The surface covered by this nanobody is part helix and part loop, with a cluster of acidic side chains beside a largely hydrophobic patch. It belongs to a helix-turn-helix domain-containing protein from Actinomycetes, and the sequence used may be a single domain of that protein.

Target sequence: MAEQQRGRRAIEVGPTGETVAANIKRLRDRRGMTTRQLSGVLERAGRAIPASGITRMEKAERVVTADELTALAAALQVNPSALLLPLKDGPAELIEITGVGQVGAERAWDWMDGEMPIAEIKPGDPTGAILQFQVDARPAGRRLQLGVSDG

Starting nanobody: QVQLQESGGGLVQAGGSLRLTCALSERAARMKTTGWFRQPPGKEREFVASLIRTGGVTHYTDSVKGRFTISRDNAENTLYLQMNSLKTEDTAVYYCAAALHVTFDRASYFDYWGQGTQVTVSS

In silico complex, binder last:
Amino acid sequence: MAEQQRGRRAIEVGPTGETVAANIKRLRDRRGMTTRQLSGVLERAGRAIPASGITRMEKAERVVTADELTALAAALQVNPSALLLPLKDGPAELIEITGVGQVGAERAWDWMDGEMPIAEIKPGDPTGAILQFQVDARPAGRRLQLGVSDG
Amino acid sequence: QVQLQESGGGLVQAGGSLRLTCALSERAARMKTTGWFRQPPGKEREFVASLIRTGGVTHYTDSVKGRFTISRDNAENTLYLQMNSLKTEDTAVYYCAAALHVTFDRASYFDYWGQGTQVTVSS
């Protein structure tokens, strides 16, 4: 079968890539934009993506690079988290995240907000674990601090 | 629409126990952090305990560790403070509070507050 041998290396789009694909289309449709119109916005902003490339992104047939993710978020007037996570936040809802697996939607959004680690916090020093996460994840002016530094 | 209402305060002898209850409106119950503060007579409001909703992480001021337990009933949207081995210095108005963001113990980070309930510990 000659067509089985045609391709390049398969593009593996994980659960987060599927979410990004769905969110680009959802937001573009909500703005009433064609892929050509969105492509034009990106080109004027200095990061062109052809309309056919946007179509392939929305079908999860093309990866979205980090540079393209931020450009798309800006062009669609949202933050990058609005592309990376599905709009689920119910207390019993679960979402799938590449490299993480299935997690509670509320934990995923707290993590994307830079407030909580994504992994379960082990007993011992949970306050310290949250503080250490924020040291690594947030600039100094955005970090929580205790009234007593060792608390 | 965001409402917190404390109850369960009263007069108790030193060494005794008391359980405070905070009824949380639906909006308050979805906030990331809830907690208890207290204002002793003639003093500034001070932190007692907090609970981060995701993960169930608790934090306590040193003077209450081992004696007080913060907990929550999600089915009833109710926050509790179980106070055991009470001391006269625990006498205060106790406030329930909620924060939009993950936080620990700074009152300025808590966005919504209840009206307070008096706890008096006699010797």

Numbering is sequential along each chain and follows no antibody scheme. The binder's CDR1 and CDR2 meet the acidic cluster, which includes the target's E106, D110, D113 and E115. Its CDR3 reaches from E115 across the target's T127, I130 and L131 to the loop bearing L144 and L146.

Each trial mutates the best binder so far, called the template, and is compared with it. All structures and changes in binding here are computed, and none is measured.

## Trial 1: H101N+R106K

With H101N+R106K in CDR3, predicted binding is weaker. In the template, H101 hydrogen-bonds to the target's E115, and the binder's R106 to the backbone of the target's L146. Both substitutes are polar but differ in shape and reach, which may upset those bonds. The mutant cannot be placed reliably on the target, so the starting design remains the template.

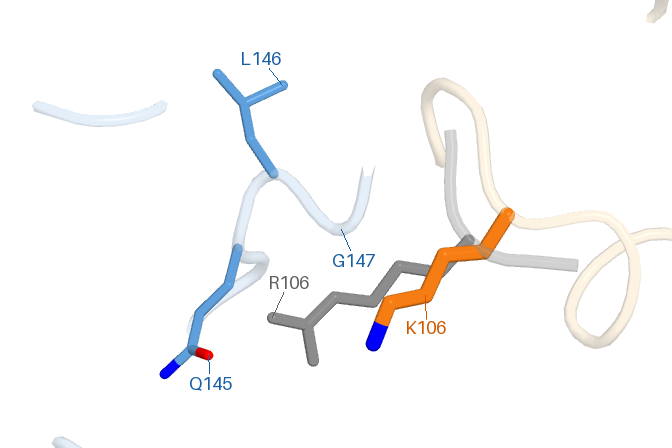
R106K near the target's Q145, L146 and G147, with the old side chain in gray, the new in orange and target residues in blue. Only one of the repeated predictions is pictured each time, with dashes for its possible hydrogen bonds; some don't hold up in repeat predictions, and the text doesn't count them.

## Trial 2: K32L+V102T

K32L+V102T gives a poorer predicted binder and is dropped. K32, in CDR1, forms salt bridges with the target's D110, D113 and E115, which leucine cannot do. V102, in CDR3, rests against the target's E115 and M116, where threonine would swap a methyl group for a hydroxyl. Either change could be costly, but the modelled complex is too uncertain to tell.

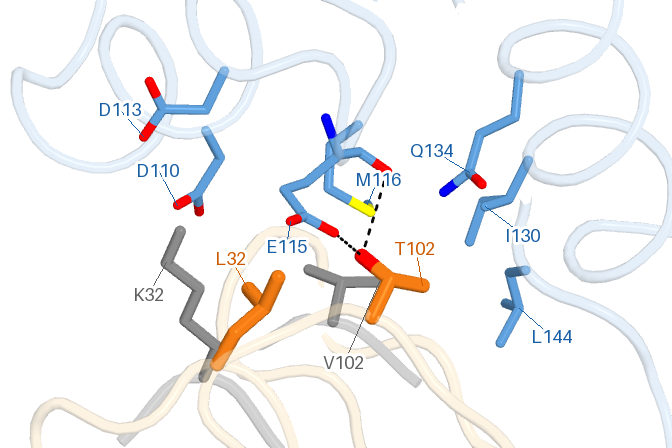
K32L+V102T with the target's D110, D113, E115 and M116.

## Trial 3: Y109E

Y109E, in CDR3, is predicted to be helpful and becomes the template. The tyrosine lies against the target's L144, whereas the glutamate finds no lasting partner. Elsewhere, the binder's T54 gains contact with the target's R107. The tyrosine is evidently dispensable, though these contacts do little to explain the gain.

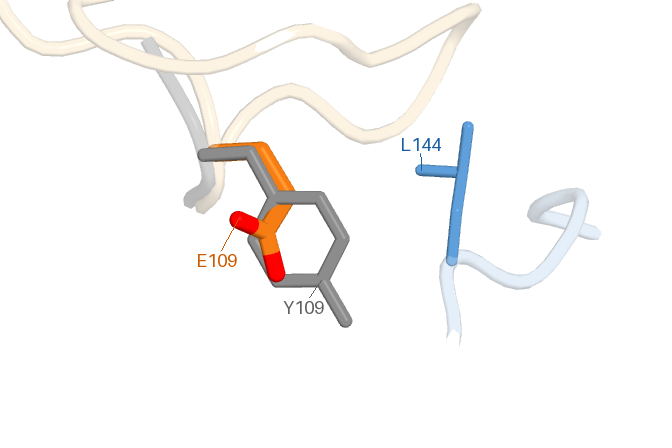
Y109E beside the target's L144.

## Trial 4: T58S+F104N

Under T58S+F104N the modelled interface deteriorates sharply, and the template stands. T58, in CDR2, only grazes the target's T127, but F104, in CDR3, nestles among the target's T127, I130, L131, L144 and L146. No dependable binding position emerges for the mutant. A small polar amide in that hydrophobic patch is the likelier cause, although it is not tested alone.

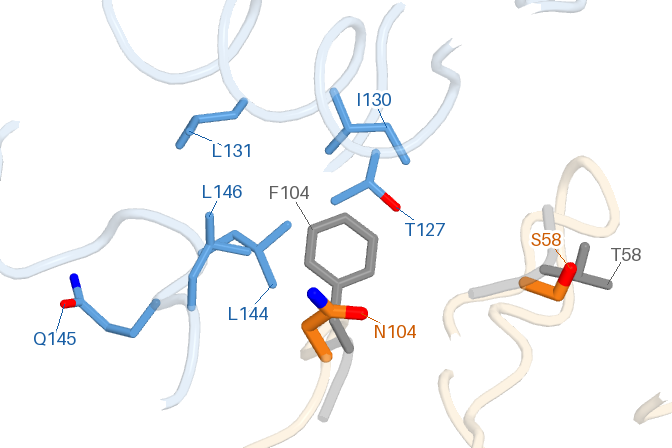
T58S+F104N with the target's T127, I130, L131, L144 and L146.

## Trial 5: R53T+F104L

R53T+F104L is predicted to be harmless, but with no clear gain it is not kept. In CDR2, threonine gives up the salt bridge between R53 and the target's E106. L104 still meets the target's T127, L144 and L146, though no longer I130 or L131, and the binder's H59 loses its hydrogen bond to T127. The patch seems to accept a nonpolar side chain without a ring.

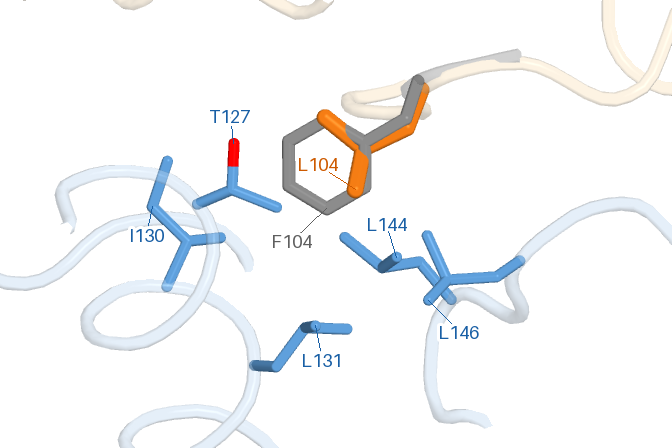
F104L among the target's T127, I130, L131, L144 and L146.

## Trial 6: T54Q+A107F

The T54Q+A107F variant underperforms in silico and is set aside. T54, in CDR2, touches the target's E106 and R107 and hydrogen-bonds to its D110, while glutamine keeps only the R107 contact. The binder's position 107, in CDR3, has no steady partner as either alanine or phenylalanine. This points tentatively to position 54, where a short side chain may hold a hydroxyl just within reach of D110.

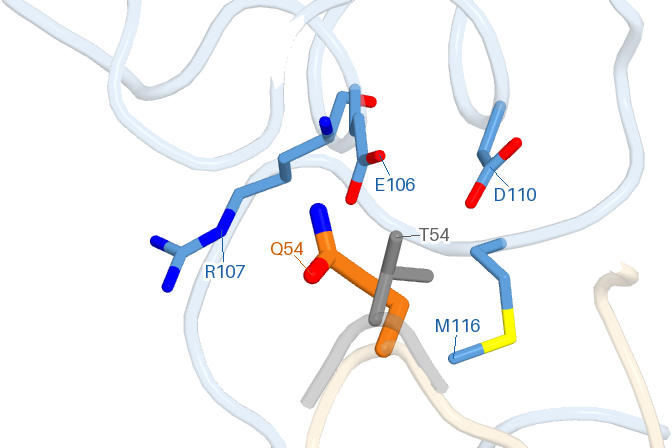
T54Q with the target's E106, R107 and D110.

## Trial 7: R30T+R106H

R30T+R106H makes a much poorer predicted binder, so neither mutation is retained. In the current template, R30 of CDR1 forms salt bridges with the target's D89 and E106 and hydrogen-bonds to the D89 backbone. The binder's R106 lies along the target's Q145, L146 and G147. Losing the charge at position 30 is a plausible cause, but the mutant's placement is too doubtful to apportion the effect.

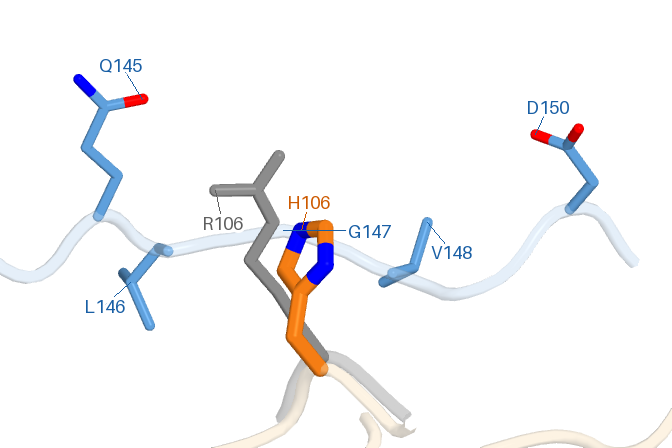
R106H near the target's Q145, L146 and G147.

## Trial 8: D105N+R106A

With D105N+R106A in CDR3, the modelled interface improves, and both mutations enter the template. N105 preserves the aspartate's hydrogen bond to the backbone of the target's G147, and now leans on G147 instead of L146. A106 only brushes the target loop that the arginine lay along, while the binder's E109 gains contact with the target's Q145. Removing these neighboring charges, or the arginine's bulk, may let CDR3 settle differently; the two mutations cannot be credited separately.

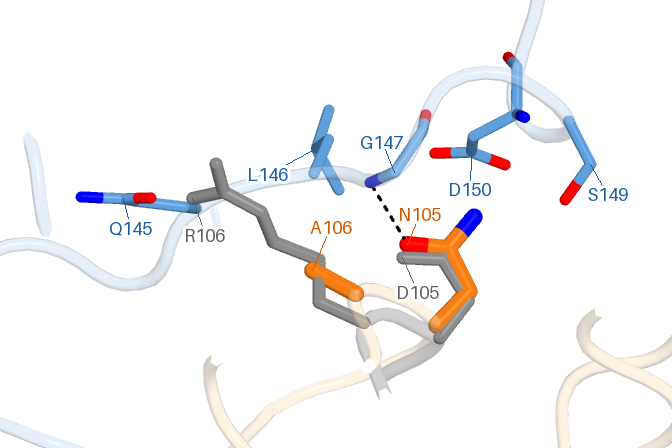
D105N+R106A beside the target's Q145, L146 and G147.

## Trial 9: T34S+E109R

For T34S+E109R, predicted binding is far weaker, and the template is unchanged. Position 34, in CDR1, has no steady contact with the target before or after. At position 109, arginine loses the glutamate's contact with the target's Q145. A longer side chain of opposite charge may suit this site badly, though an effect of S34 within the nanobody cannot be excluded.

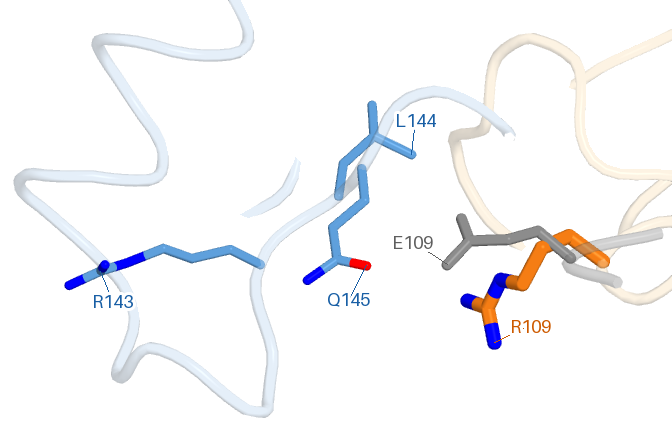
E109R near the target's R143, L144 and Q145.

## Trial 10: G55L+F104L

G55L+F104L outperforms the template in silico and replaces it. G55, in CDR2, scarcely reaches the target's R107, whereas leucine fits against R107, M116 and I121 of the target. L104 keeps the phenylalanine's contacts with the target's T127, L131, L144 and L146, losing I130. The new nonpolar contact at position 55 is an appealing explanation, since F104L brings no net gain in trial 5, but neither mutation is tested alone.

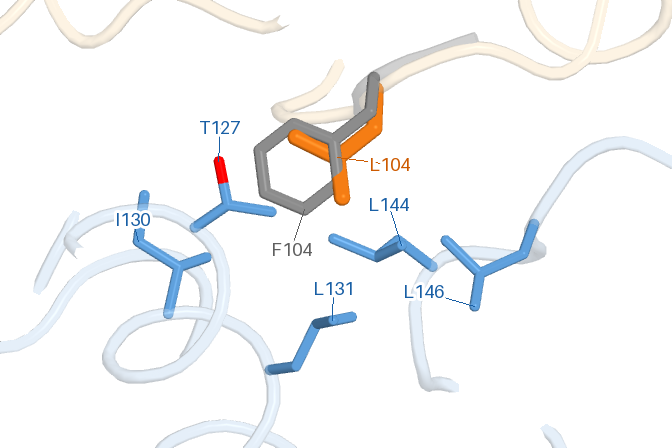
F104L with the target's T127, I130, L131, L144 and L146.

## Trial 11: R53N

R53N is predicted to be very harmful and is discarded. The salt bridge to the target's E106 dwindles to a glancing contact. The binder's I52 and V102 also lose the target's M116, and L104 loses the target's L146, suggesting a wider shift. R53 appears important in this template, yet R53T is tolerated alongside F104L in trial 5, so its role may depend on the substitute or the surrounding residues.

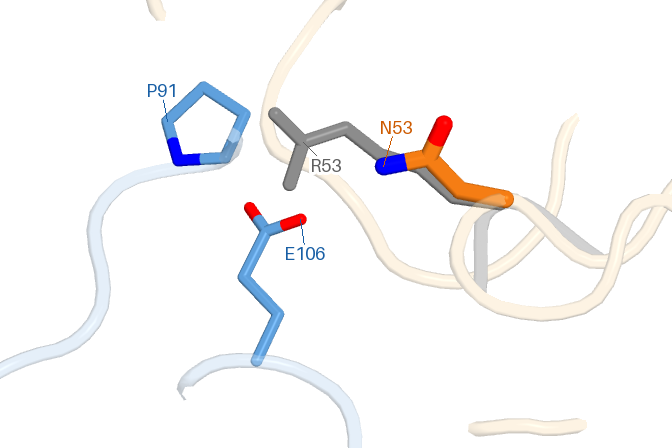
R53N with the target's P91 and E106.

## Trial 12: R53E+H101Y

R53E+H101Y underperforms badly in silico and is not adopted. The first mutation puts a negative charge where arginine pairs with the target's E106, and the second puts a larger ring where histidine bonds to the target's E115. Repulsion and a poor fit are both plausible, but there is no trustworthy model of the complex to distinguish them.

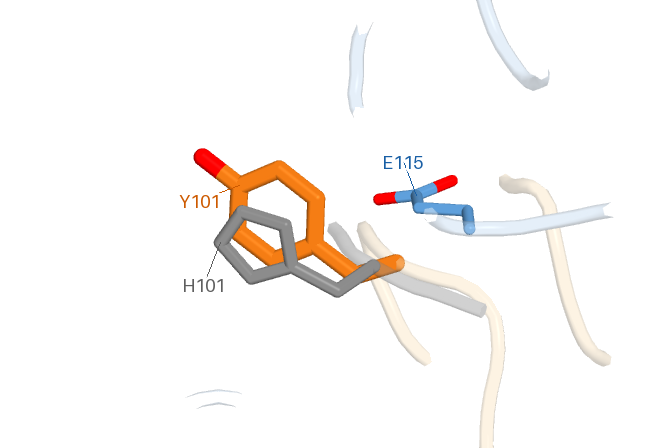
H101Y beside the target's E115.

## Trial 13: H101F

With H101F, predicted binding is much weaker, so histidine stays. Phenylalanine still touches the target's E115 but cannot hydrogen-bond to it. The binder's I52 and V102 again lose the target's M116, and L104 loses the target's L146. A ring alone seems insufficient. Since the asparagine and tyrosine variants also fare poorly, albeit with other mutations, the site probably favors histidine's particular combination of shape and hydrogen bonding.

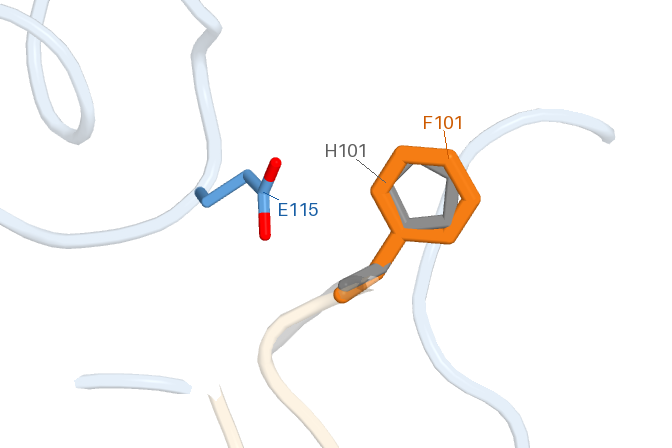
H101F beside the target's E115.

## Trial 14: L55T+T103S

L55T+T103S causes the modelled interface to deteriorate markedly, and the template is retained. T55 reaches the same target residues as leucine: R107, M116 and I121. In CDR3, S103 loses threonine's faint contact with the target's L144 and Q145, and L104 parts from the target's L146. Threonine may cover less nonpolar surface than leucine, but the contacts do not readily account for so large a drop.

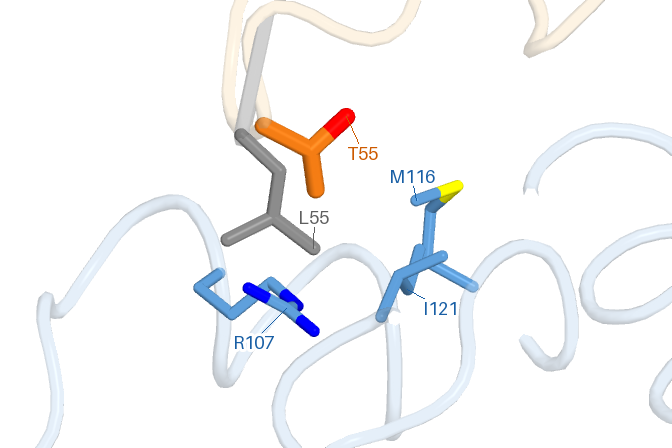
L55T with the target's R107, M116 and I121.

## Trial 15: E109T

E109T yields a far poorer predicted binder and is left behind. In this template, the binder's E109 lies against the target's L144 and Q145 and hydrogen-bonds to the Q145 backbone. Threonine only skims Q145, and L104 loses the target's L146. With the tyrosine and arginine variants also trailing glutamate, the site seems to favor a flexible acidic side chain long enough to reach that backbone.

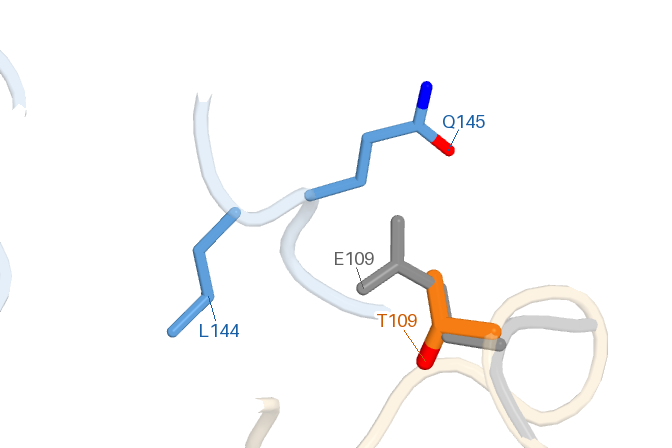
E109T near the target's L144 and Q145.

## Trial 16: R30Y+R53Y

R30Y+R53Y is predicted to be strongly harmful, and both arginines stay. Y30 holds neither of the target's D89 and E106, and Y53 makes only slight contact with E106. The binder's H59 regains its hydrogen bond to the target's T127, but this does not compensate. Stripping both positive charges from this acidic site is the likely cost.

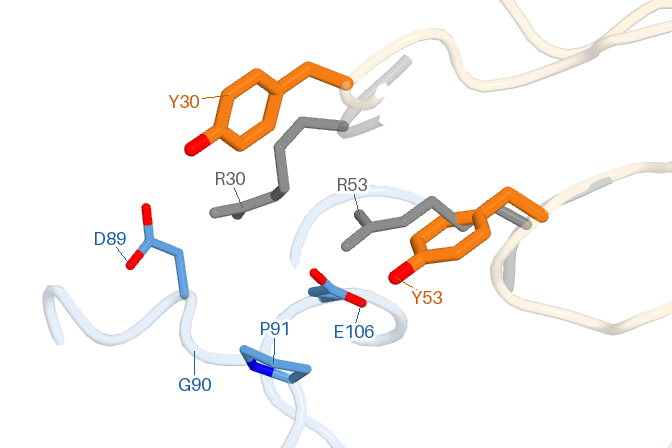
R30Y+R53Y with the target's D89, G90, P91 and E106.

## Trial 17: T54M+V102L

Given T54M+V102L, predicted binding is considerably weaker, and the template holds. Methionine lacks the hydroxyl with which T54 bonds to the target's D110. V102 bonds to the target's E115 through a backbone interaction that leucine could in principle keep, but extra bulk might crowd the target's M116. These remain inferences, since the mutant has no well-defined position on the target.

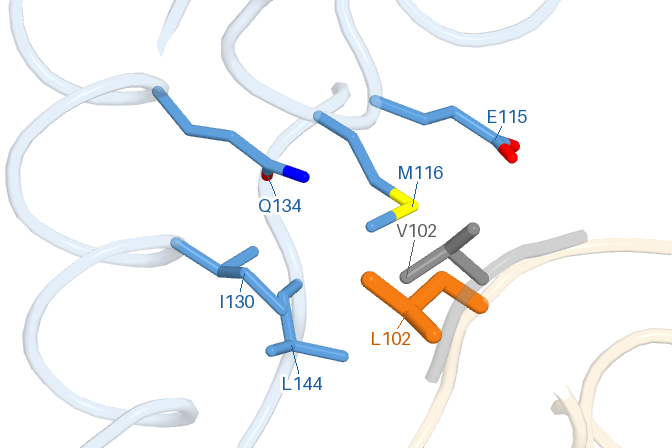
V102L with the target's E115, M116, I130, Q134 and L144.

## Trial 18: T103I+L104Y

T103I+L104Y underperforms by a wide margin in silico and is not carried forward. T103 only grazes the target's L144 and Q145, while L104 sits among the target's T127, L131, L144 and L146. Phenylalanine fits there earlier, so tyrosine's hydroxyl is more suspect than its ring. The modelled complex is unreliable, however, and I103 may contribute.

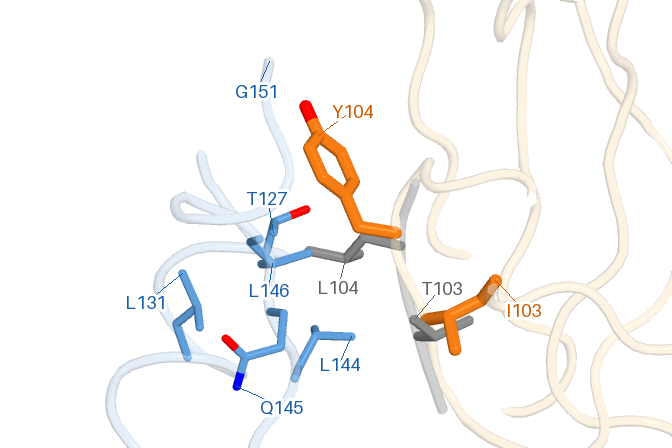
T103I+L104Y with the target's T127, L131, L144, Q145 and L146.

## The resulting design

The best design is the template from trial 10, carrying G55L+F104L+D105N+R106A+Y109E. It is a far better predicted binder than the starting nanobody, although confidence in its modelled interface is only moderate.

Final sequence: QVQLQESGGGLVQAGGSLRLTCALSERAARMKTTGWFRQPPGKEREFVASLIRTLGVTHYTDSVKGRFTISRDNAENTLYLQMNSLKTEDTAVYYCAAALHVTLNAASEFDYWGQGTQVTVSS

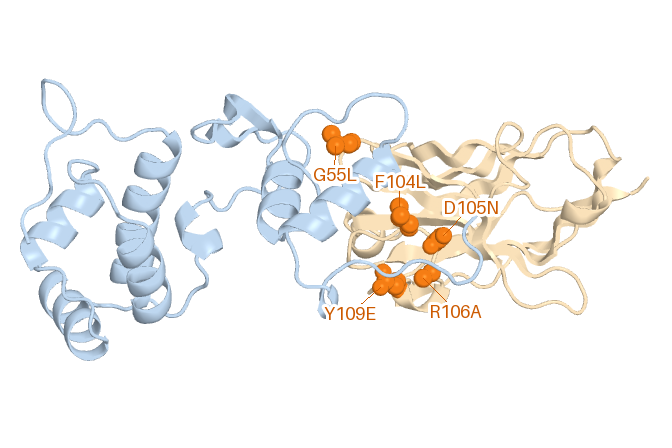
The whole final complex, with the target in pale blue, the binder in pale orange and side chains that differ from the start as orange spheres.

## What the target wants from a binder

Against the target's acidic residues, the predictions favor positive charges and well-placed hydrogen bonds. The binder's R30 and R53 pair with the target's E106, R30 also with D89, and K32 with D110, D113 and E115. A short hydroxyl side chain at binder position 54 reaches D110, and histidine at 101 holds E115.

Against the hydrophobic surfaces, they favor nonpolar side chains: leucine at binder position 55 and valine at 102 around the target's M116, and leucine or phenylalanine at 104 between the target's L131 and L144. Along the target loop from Q145 to G147, they favor backbone hydrogen bonds from the binder's E109 and N105, with alanine at 106.

They argue against removing the charges facing the acidic cluster, replacing H101, lengthening the side chain at 54, placing polar groups at 104, and shortening E109 or reversing its charge. The evidence is most direct at binder positions 53, 101 and 109, each mutated alone; the other preferences are inferred from paired mutations and modelled contacts.